A phenylalanine in a loop of the target, thioredoxin-dependent peroxiredoxin, stands out at this site: the starting nanobody meets it with CDR1, CDR2 and CDR3 alike.

Target: MAVDSWRLVTKGSVPPNFTLKDQNGRPVSLNKFKGKPVVVYFYPADETPGCTKQACAFRDSYEKFKKAGAEVLGISGDDTASHKAFAQKYRLPFTLLSDEGNRVRKEWGVPGDLFGTLPGRQTYVLDKNGVVQYIYNNQFQPEKHIGETLKILQGL

Starting nanobody: EVQLVESGGGLVQPGGSLRLSCAASGFTLPIYASSWVRQAPGKGLEWVATIFEEDGETDYVDSVKGRFTISRDNAKKSLYLQMNSLRAEDTAVYYCAKTAALPGGGSKSYRGQGTLVTVSS

A model of the two together, with the target as the first chain:
Amino acid sequence: MAVDSWRLVTKGSVPPNFTLKDQNGRPVSLNKFKGKPVVVYFYPADETPGCTKQACAFRDSYEKFKKAGAEVLGISGDDTASHKAFAQKYRLPFTLLSDEGNRVRKEWGVPGDLFGTLPGRQTYVLDKNGVVQYIYNNQFQPEKHIGETLKILQGL
Amino acid sequence: EVQLVESGGGLVQPGGSLRLSCAASGFTLPIYASSWVRQAPGKGLEWVATIFEEDGETDYVDSVKGRFTISRDNAKKSLYLQMNSLRAEDTAVYYCAKTAALPGGGSKSYRGQGTLVTVSS
Repeated sequence: MAVDSWRLVTKGSVPPNFTLKDQNGRPVSLNKFKGKPVVVYFYPADETPGCTKQACAFRDSYEKFKKAGAEVLGISGDDTASHKAFAQKYRLPFTLLSDEGNRVRKEWGVPGDLFGTLPGRQTYVLDKNGVVQYIYNNQFQPEKHIGETLKILQGL
Repeated sequence: EVQLVESGGGLVQPGGSLRLSCAASGFTLPIYASSWVRQAPGKGLEWVATIFEEDGETDYVDSVKGRFTISRDNAKKSLYLQMNSLRAEDTAVYYCAKTAALPGGGSKSYRGQGTLVTVSS
């Protein structure tokens, strides 16, 4: 399906579905998580300092996400081998999805940073019906994504 | 008013070095990252390097790793880029950039007027 770069995912909308491979090469569709909250976070690239801090913060709080009944999905343009290495090195217990070519990122309208020179860092909280309840953008304080999303999940 | 003033650009031969400086003033929002971006002739903007203000960690585009060093002096509100082993493809206008995190999400980036670096024989 062709990617429409003008399609924006906003609070109150239901995002376009995607199917992307996880770090083990297995296909994962967003629609399969209907019935539970989903945290979808887009990050620039595996194993950079900011992305490592963010992933480790999600890992360290993962029991809180599980207690809220939430699925955590990390998305970057890196391939499945890169995601597997990243997840193994930092013992990440959640799913990393390969958006090679940044198709899903563009379709969702994730803004870039630094005048478009960097892929953006943006996190979405979806409710059990797949409706976006919260969007958080912060490129340079990556660990804040965890506290912001947990606060929203607790109020659902 | 926010001001970012770059300096230190010039003409240099391949293999040479330059040190760019950026003086910052007028910021009222907390700054969380300082960066250099560049624009080569006829090309789009390219991210070069970032220093994270909280802990001083740095990150670089692959093409400059090992050759460029970003640093700061927070007392002088100054940002620096030490550029070594310069190549013709490093020719660009270099911009200092600073980024604040907005309340409720999002970010705002500011940049200066730029300083020209020309690497030529």

That residue is target F140. Nearby, the binder also touches target L114, F115 and L118, and forms salt bridges with target K53. Numbering is sequential along each chain, not by antibody convention. All structures here are predicted, and the binding outcomes are computed from them, not measured. Each mutant changes the binder and is compared with the baseline, the best design so far.

## Mutant 1

What does A33F/G105L do?

Prediction: Binding weakens. In CDR1, F33 keeps target F140 and adds L114 and Q139, while L105 in CDR3 newly reaches target Y134 and Y136. But the pose shifts: binder T50 and T99 lose F140, and binder Y32 moves onto it from target Q141. The added bulk may disturb the fit.

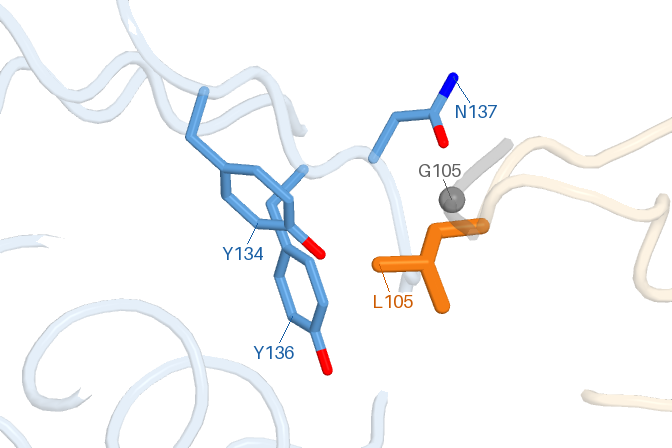
G105L is shown with the old side chain gray, the new one orange, and target Y134, Y136 and N137 blue. Dashes in these pictures mark polar contacts in a single prediction; the text counts only contacts that most of the models share.

## Mutant 2

How does D59S/S107G fare?

Prediction: It greatly weakens binding. Binder D59 in CDR2 rests against target P49, and S107 in CDR3 grazes target D113. The mutant cannot be placed reliably, leaving the cause unclear.

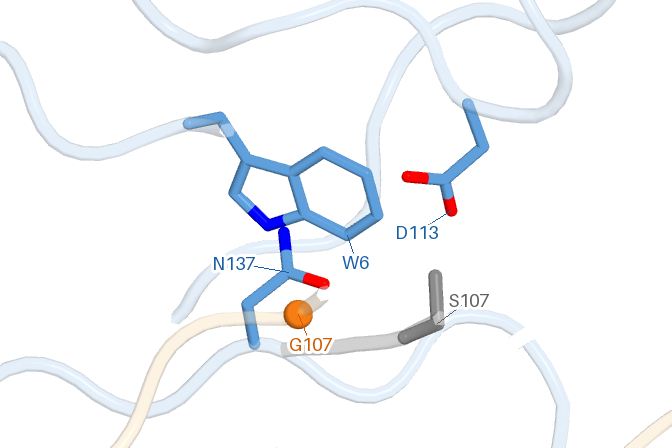
S107G appears with target W6, D113 and N137.

## Mutant 3

What follows from the leucines of D59L/A101L?

Prediction: Much weaker binding. The aspartate beside target P49 turns hydrophobic, and CDR3 grows at A101, which has no stable partner. No dependable pose shows which matters.

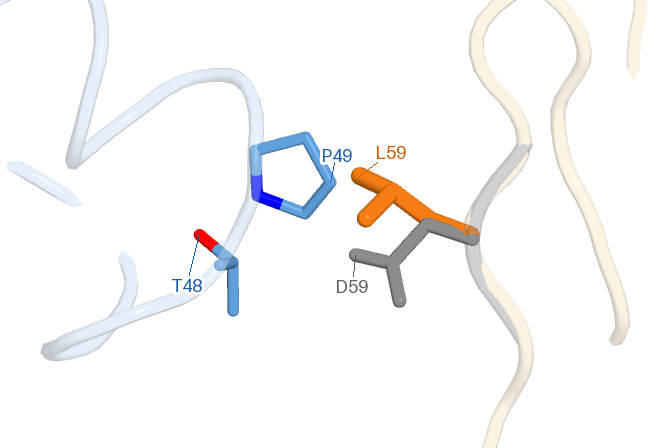
D59L is overlaid on the baseline pose beside target T48 and P49.

## Mutant 4

What happens when T99D/S109D adds acids to CDR3?

Prediction: Binding strengthens. D99 stays against target F140. Where S109 touches target F115, D109 also contacts target L114 and hydrogen-bonds to its backbone, which may outweigh the like charge of nearby target D113. Binder F52 gains target G50 as well. Both changes enter the baseline.

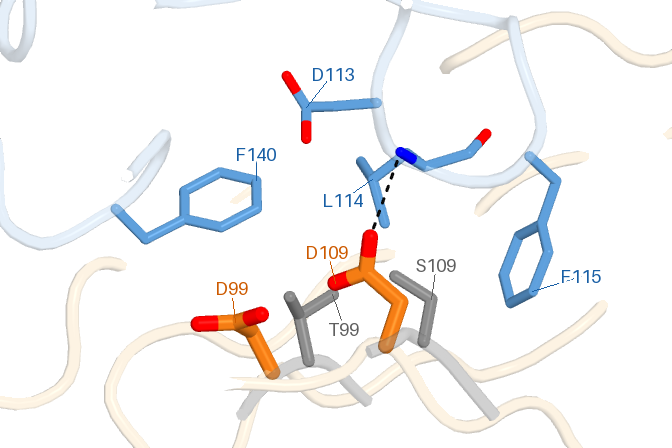
T99D and S109D appear with target D113, L114, F115 and F140.

## Mutant 5

What about F52D/D109T?

Prediction: The pair weakens binding sharply. CDR2 loses the ring covering target G50 and F140, and CDR3 the aspartate bonded to target L114. Charge probably suits that nonpolar patch poorly, though the new pose is uncertain.

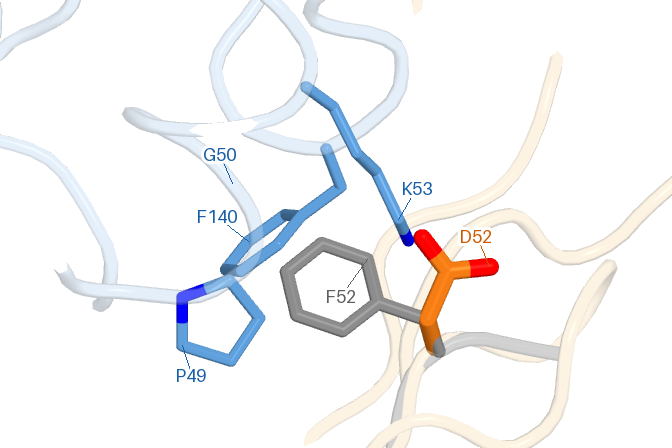
F52D is overlaid on the baseline pose near target G50 and F140.

## Mutant 6

How does A97L/D99E affect binding?

Prediction: It becomes far weaker. In CDR3, A97 skims target L114 and F115, and D99 lies against target F140. Longer side chains may crowd this space, but no reliable pose confirms it.

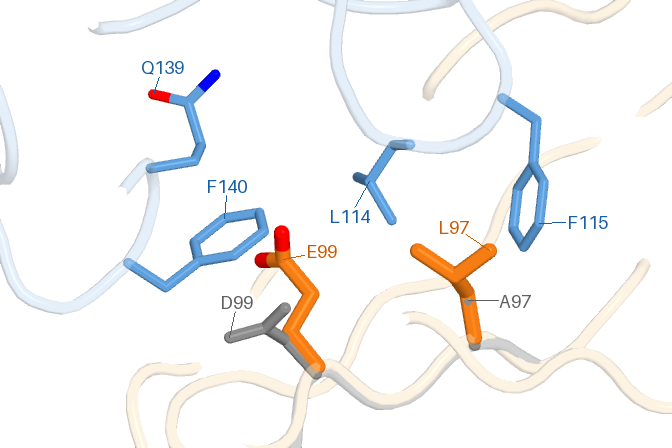
A97L and D99E are overlaid on the baseline pose near target L114, F115 and F140.

## Mutant 7

What do the branched side chains of A33I/F52V do?

Prediction: They greatly weaken binding. Binder A33 and F52 both touch target F140. The mutant's placement is unresolved, which suggests that shape matters here as well as hydrophobicity.

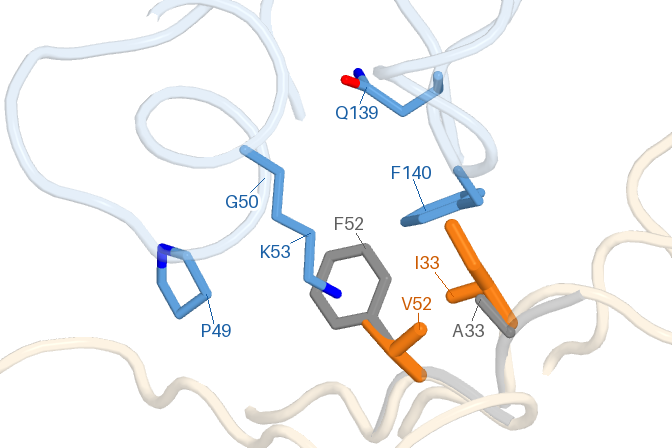
A33I and F52V are overlaid on the baseline pose near target G50 and F140.

## Mutant 8

Where does A33Y/E57M lead?

Prediction: To much weaker binding. Tyrosine adds bulk beside target F140. Methionine replaces a CDR2 acid that touches target P49 and pairs with K53. Either could hurt, and the new contacts are uncertain.

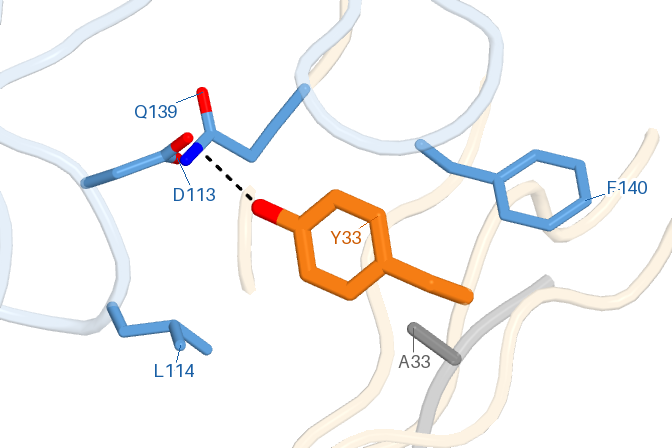
A33Y appears with target L114, Q139 and F140.

## Mutant 9

What is the effect of E57D/G104D?

Prediction: It strengthens binding. The shorter D57 keeps the salt bridge to target K53 but leaves P49, while CDR3 position 104 has no lasting contact before or after. These contacts do not explain the gain. Both changes carry forward.

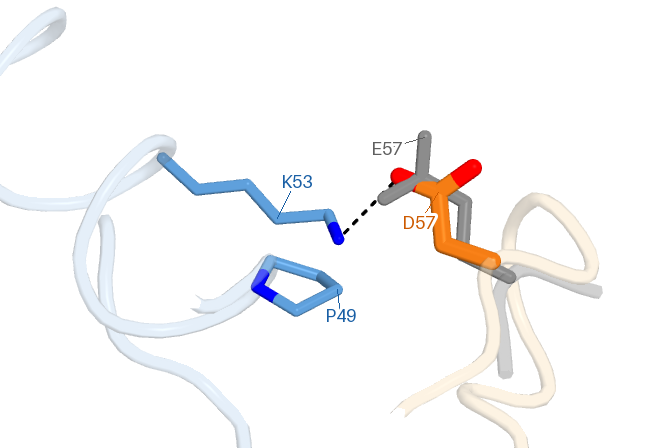
E57D appears with target P49 and K53.

## Mutant 10

How does D57E/D109T compare?

Prediction: Binding weakens greatly, with no trustworthy pose. E57 pairs with target K53 in earlier baselines, so losing D109 and its bond to target L114 seems the likelier cause.

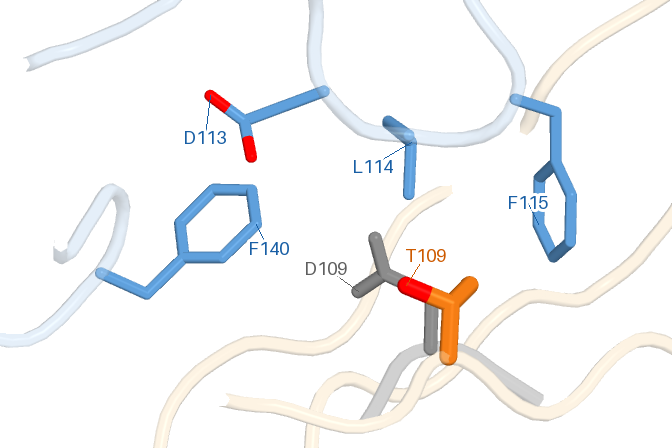
D109T is overlaid on the baseline pose beside target L114 and F115.

## Mutant 11

What comes of F52G/Y110L?

Prediction: Far weaker binding. Glycine strips away the side chain covering target G50 and F140, whereas Y110 in CDR3 only brushes target F115. The first loss probably costs more, though the mutant's pose is unclear.

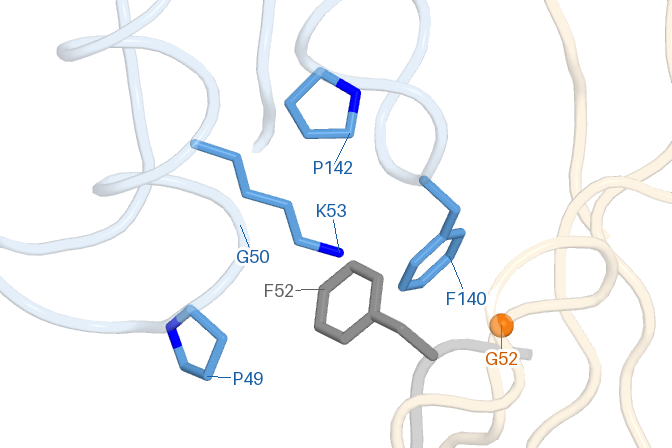
F52G appears with target P49, G50 and F140.

## Mutant 12

What does D57E/D109F bring?

Prediction: It weakens binding severely and leaves the pose in doubt. Binder position 57 remains an acid that could pair with target K53, but phenylalanine's side chain cannot hydrogen-bond to target L114, a plausible cost.

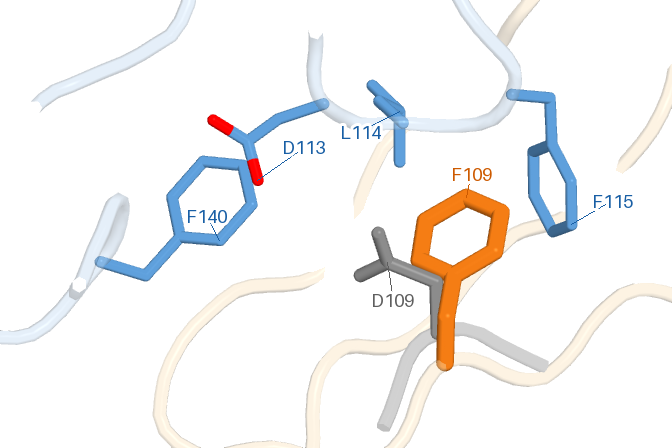
D109F is overlaid on the baseline pose beside target L114 and F115.

## Mutant 13

How about D59N/D109W?

Prediction: Binding is much weaker. The binder loses a charge beside target T48 and P49, and a large ring replaces the aspartate at target L114 and F115. Without a credible pose, crowding is only a guess.

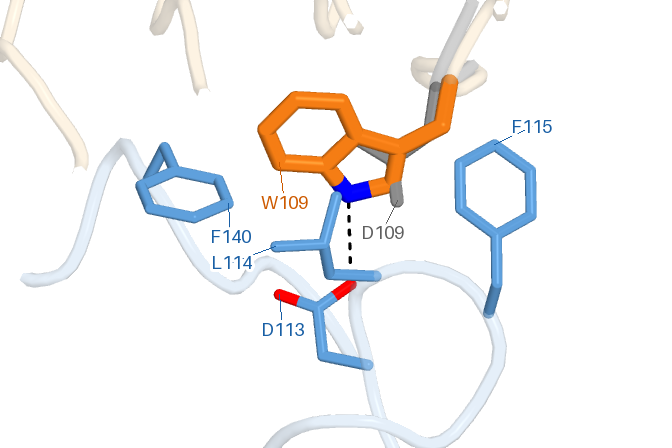
D109W appears with target D113, L114 and F115.

## Mutant 14

What happens with D99Q/D109T?

Prediction: Binding weakens steeply. Q99 leaves target F140 to touch L114 and hydrogen-bond with D113. T109 keeps target F115 but loses L114, backbone bond included. Binder Y32 gains F140 as binder T50 loses it. The new contacts apparently cannot replace the old.

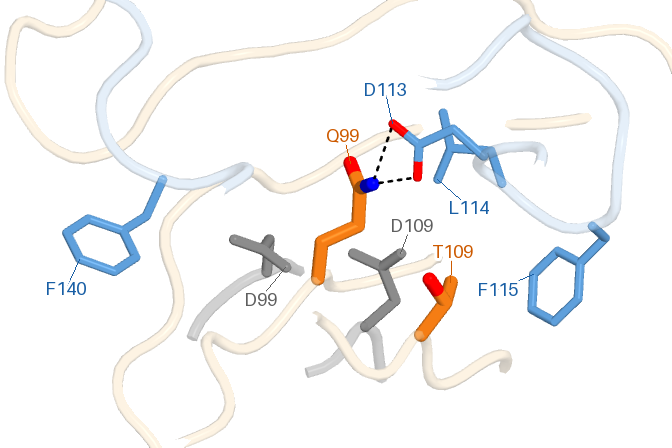
D99Q and D109T appear with target D113, L114, F115 and F140.

## Mutant 15

What does D99R/D109S do?

Prediction: It greatly weakens binding. A long, positive side chain replaces the aspartate against target F140, and binder position 109 reverts to serine, which lacks the L114 bond in the starting design. Both may contribute, but the pose is unreliable.

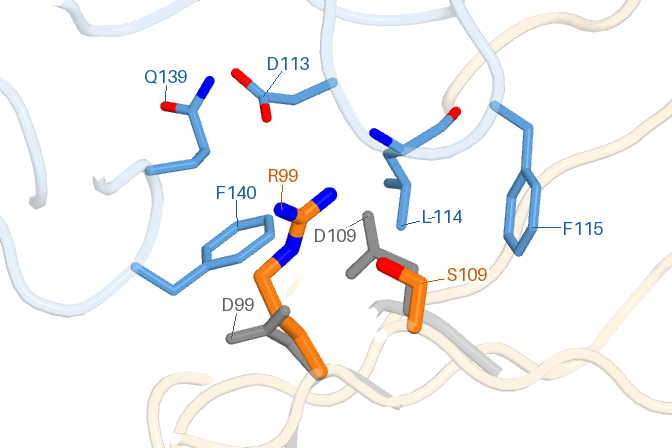
D99R and D109S are overlaid on the baseline pose near target L114, F115 and F140.

## Mutant 16

How does Y32V/D99T fare?

Prediction: It greatly strengthens binding. V32 in CDR1 keeps target Q141, and the restored T99 keeps target F140. Elsewhere, binder G105 gains backbone hydrogen bonds to target Y136 and N138, while binder S35 loses target L114 and binder D59 loses target T48. CDR3 may settle better against the target strand, though neither change can be credited alone. Both are kept.

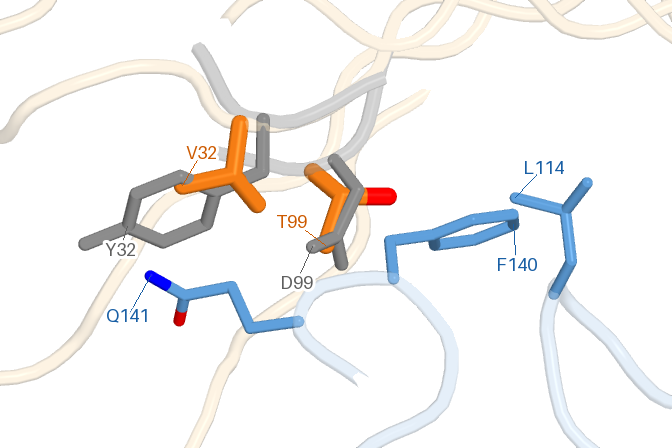
Y32V and D99T appear with target L114, F140 and Q141.

## What this target wants

Mutant 16 is the best overall. It differs from the start by Y32V/E57D/G104D/S109D and is predicted to bind far more strongly.

Final nanobody: EVQLVESGGGLVQPGGSLRLSCAASGFTLPIVASSWVRQAPGKGLEWVATIFEEDGDTDYVDSVKGRFTISRDNAKKSLYLQMNSLRAEDTAVYYCAKTAALPDGGSKDYRGQGTLVTVSS

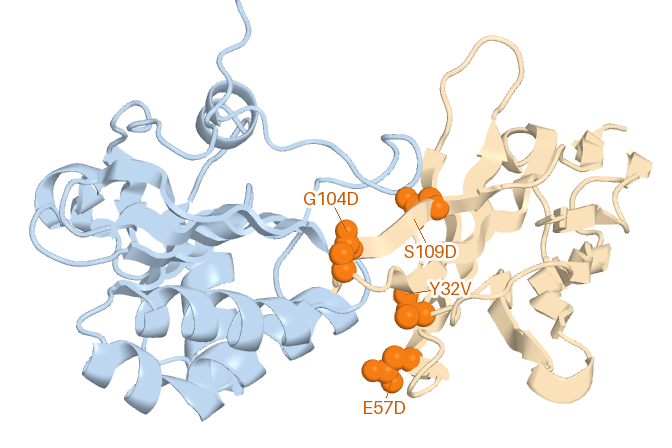
The final complex shows the target in pale blue, the binder in pale orange, and side chains that differ from the start as orange spheres.

The predictions favor a close fit around target F140, made by the binder's aromatic F52 and compact A33, T50 and T99, with V32 beside target Q141. They favor short acids in CDR2, where binder D55 and D57 pair with target K53 and binder D59 rests on target P49.

Along the target's hydrophobic loop, binder framework residues V37, L45, W47 and R111 supply packing, and binder D109 bonds to the backbone of target L114. The favored design also keeps glycine at 105, whose backbone meets the target strand.

Every mutant that enlarges binder A33, replaces F52, D59 or D109, or puts a long side chain at 99 is predicted to weaken binding. Because changes come in pairs, these are patterns to avoid rather than isolated effects.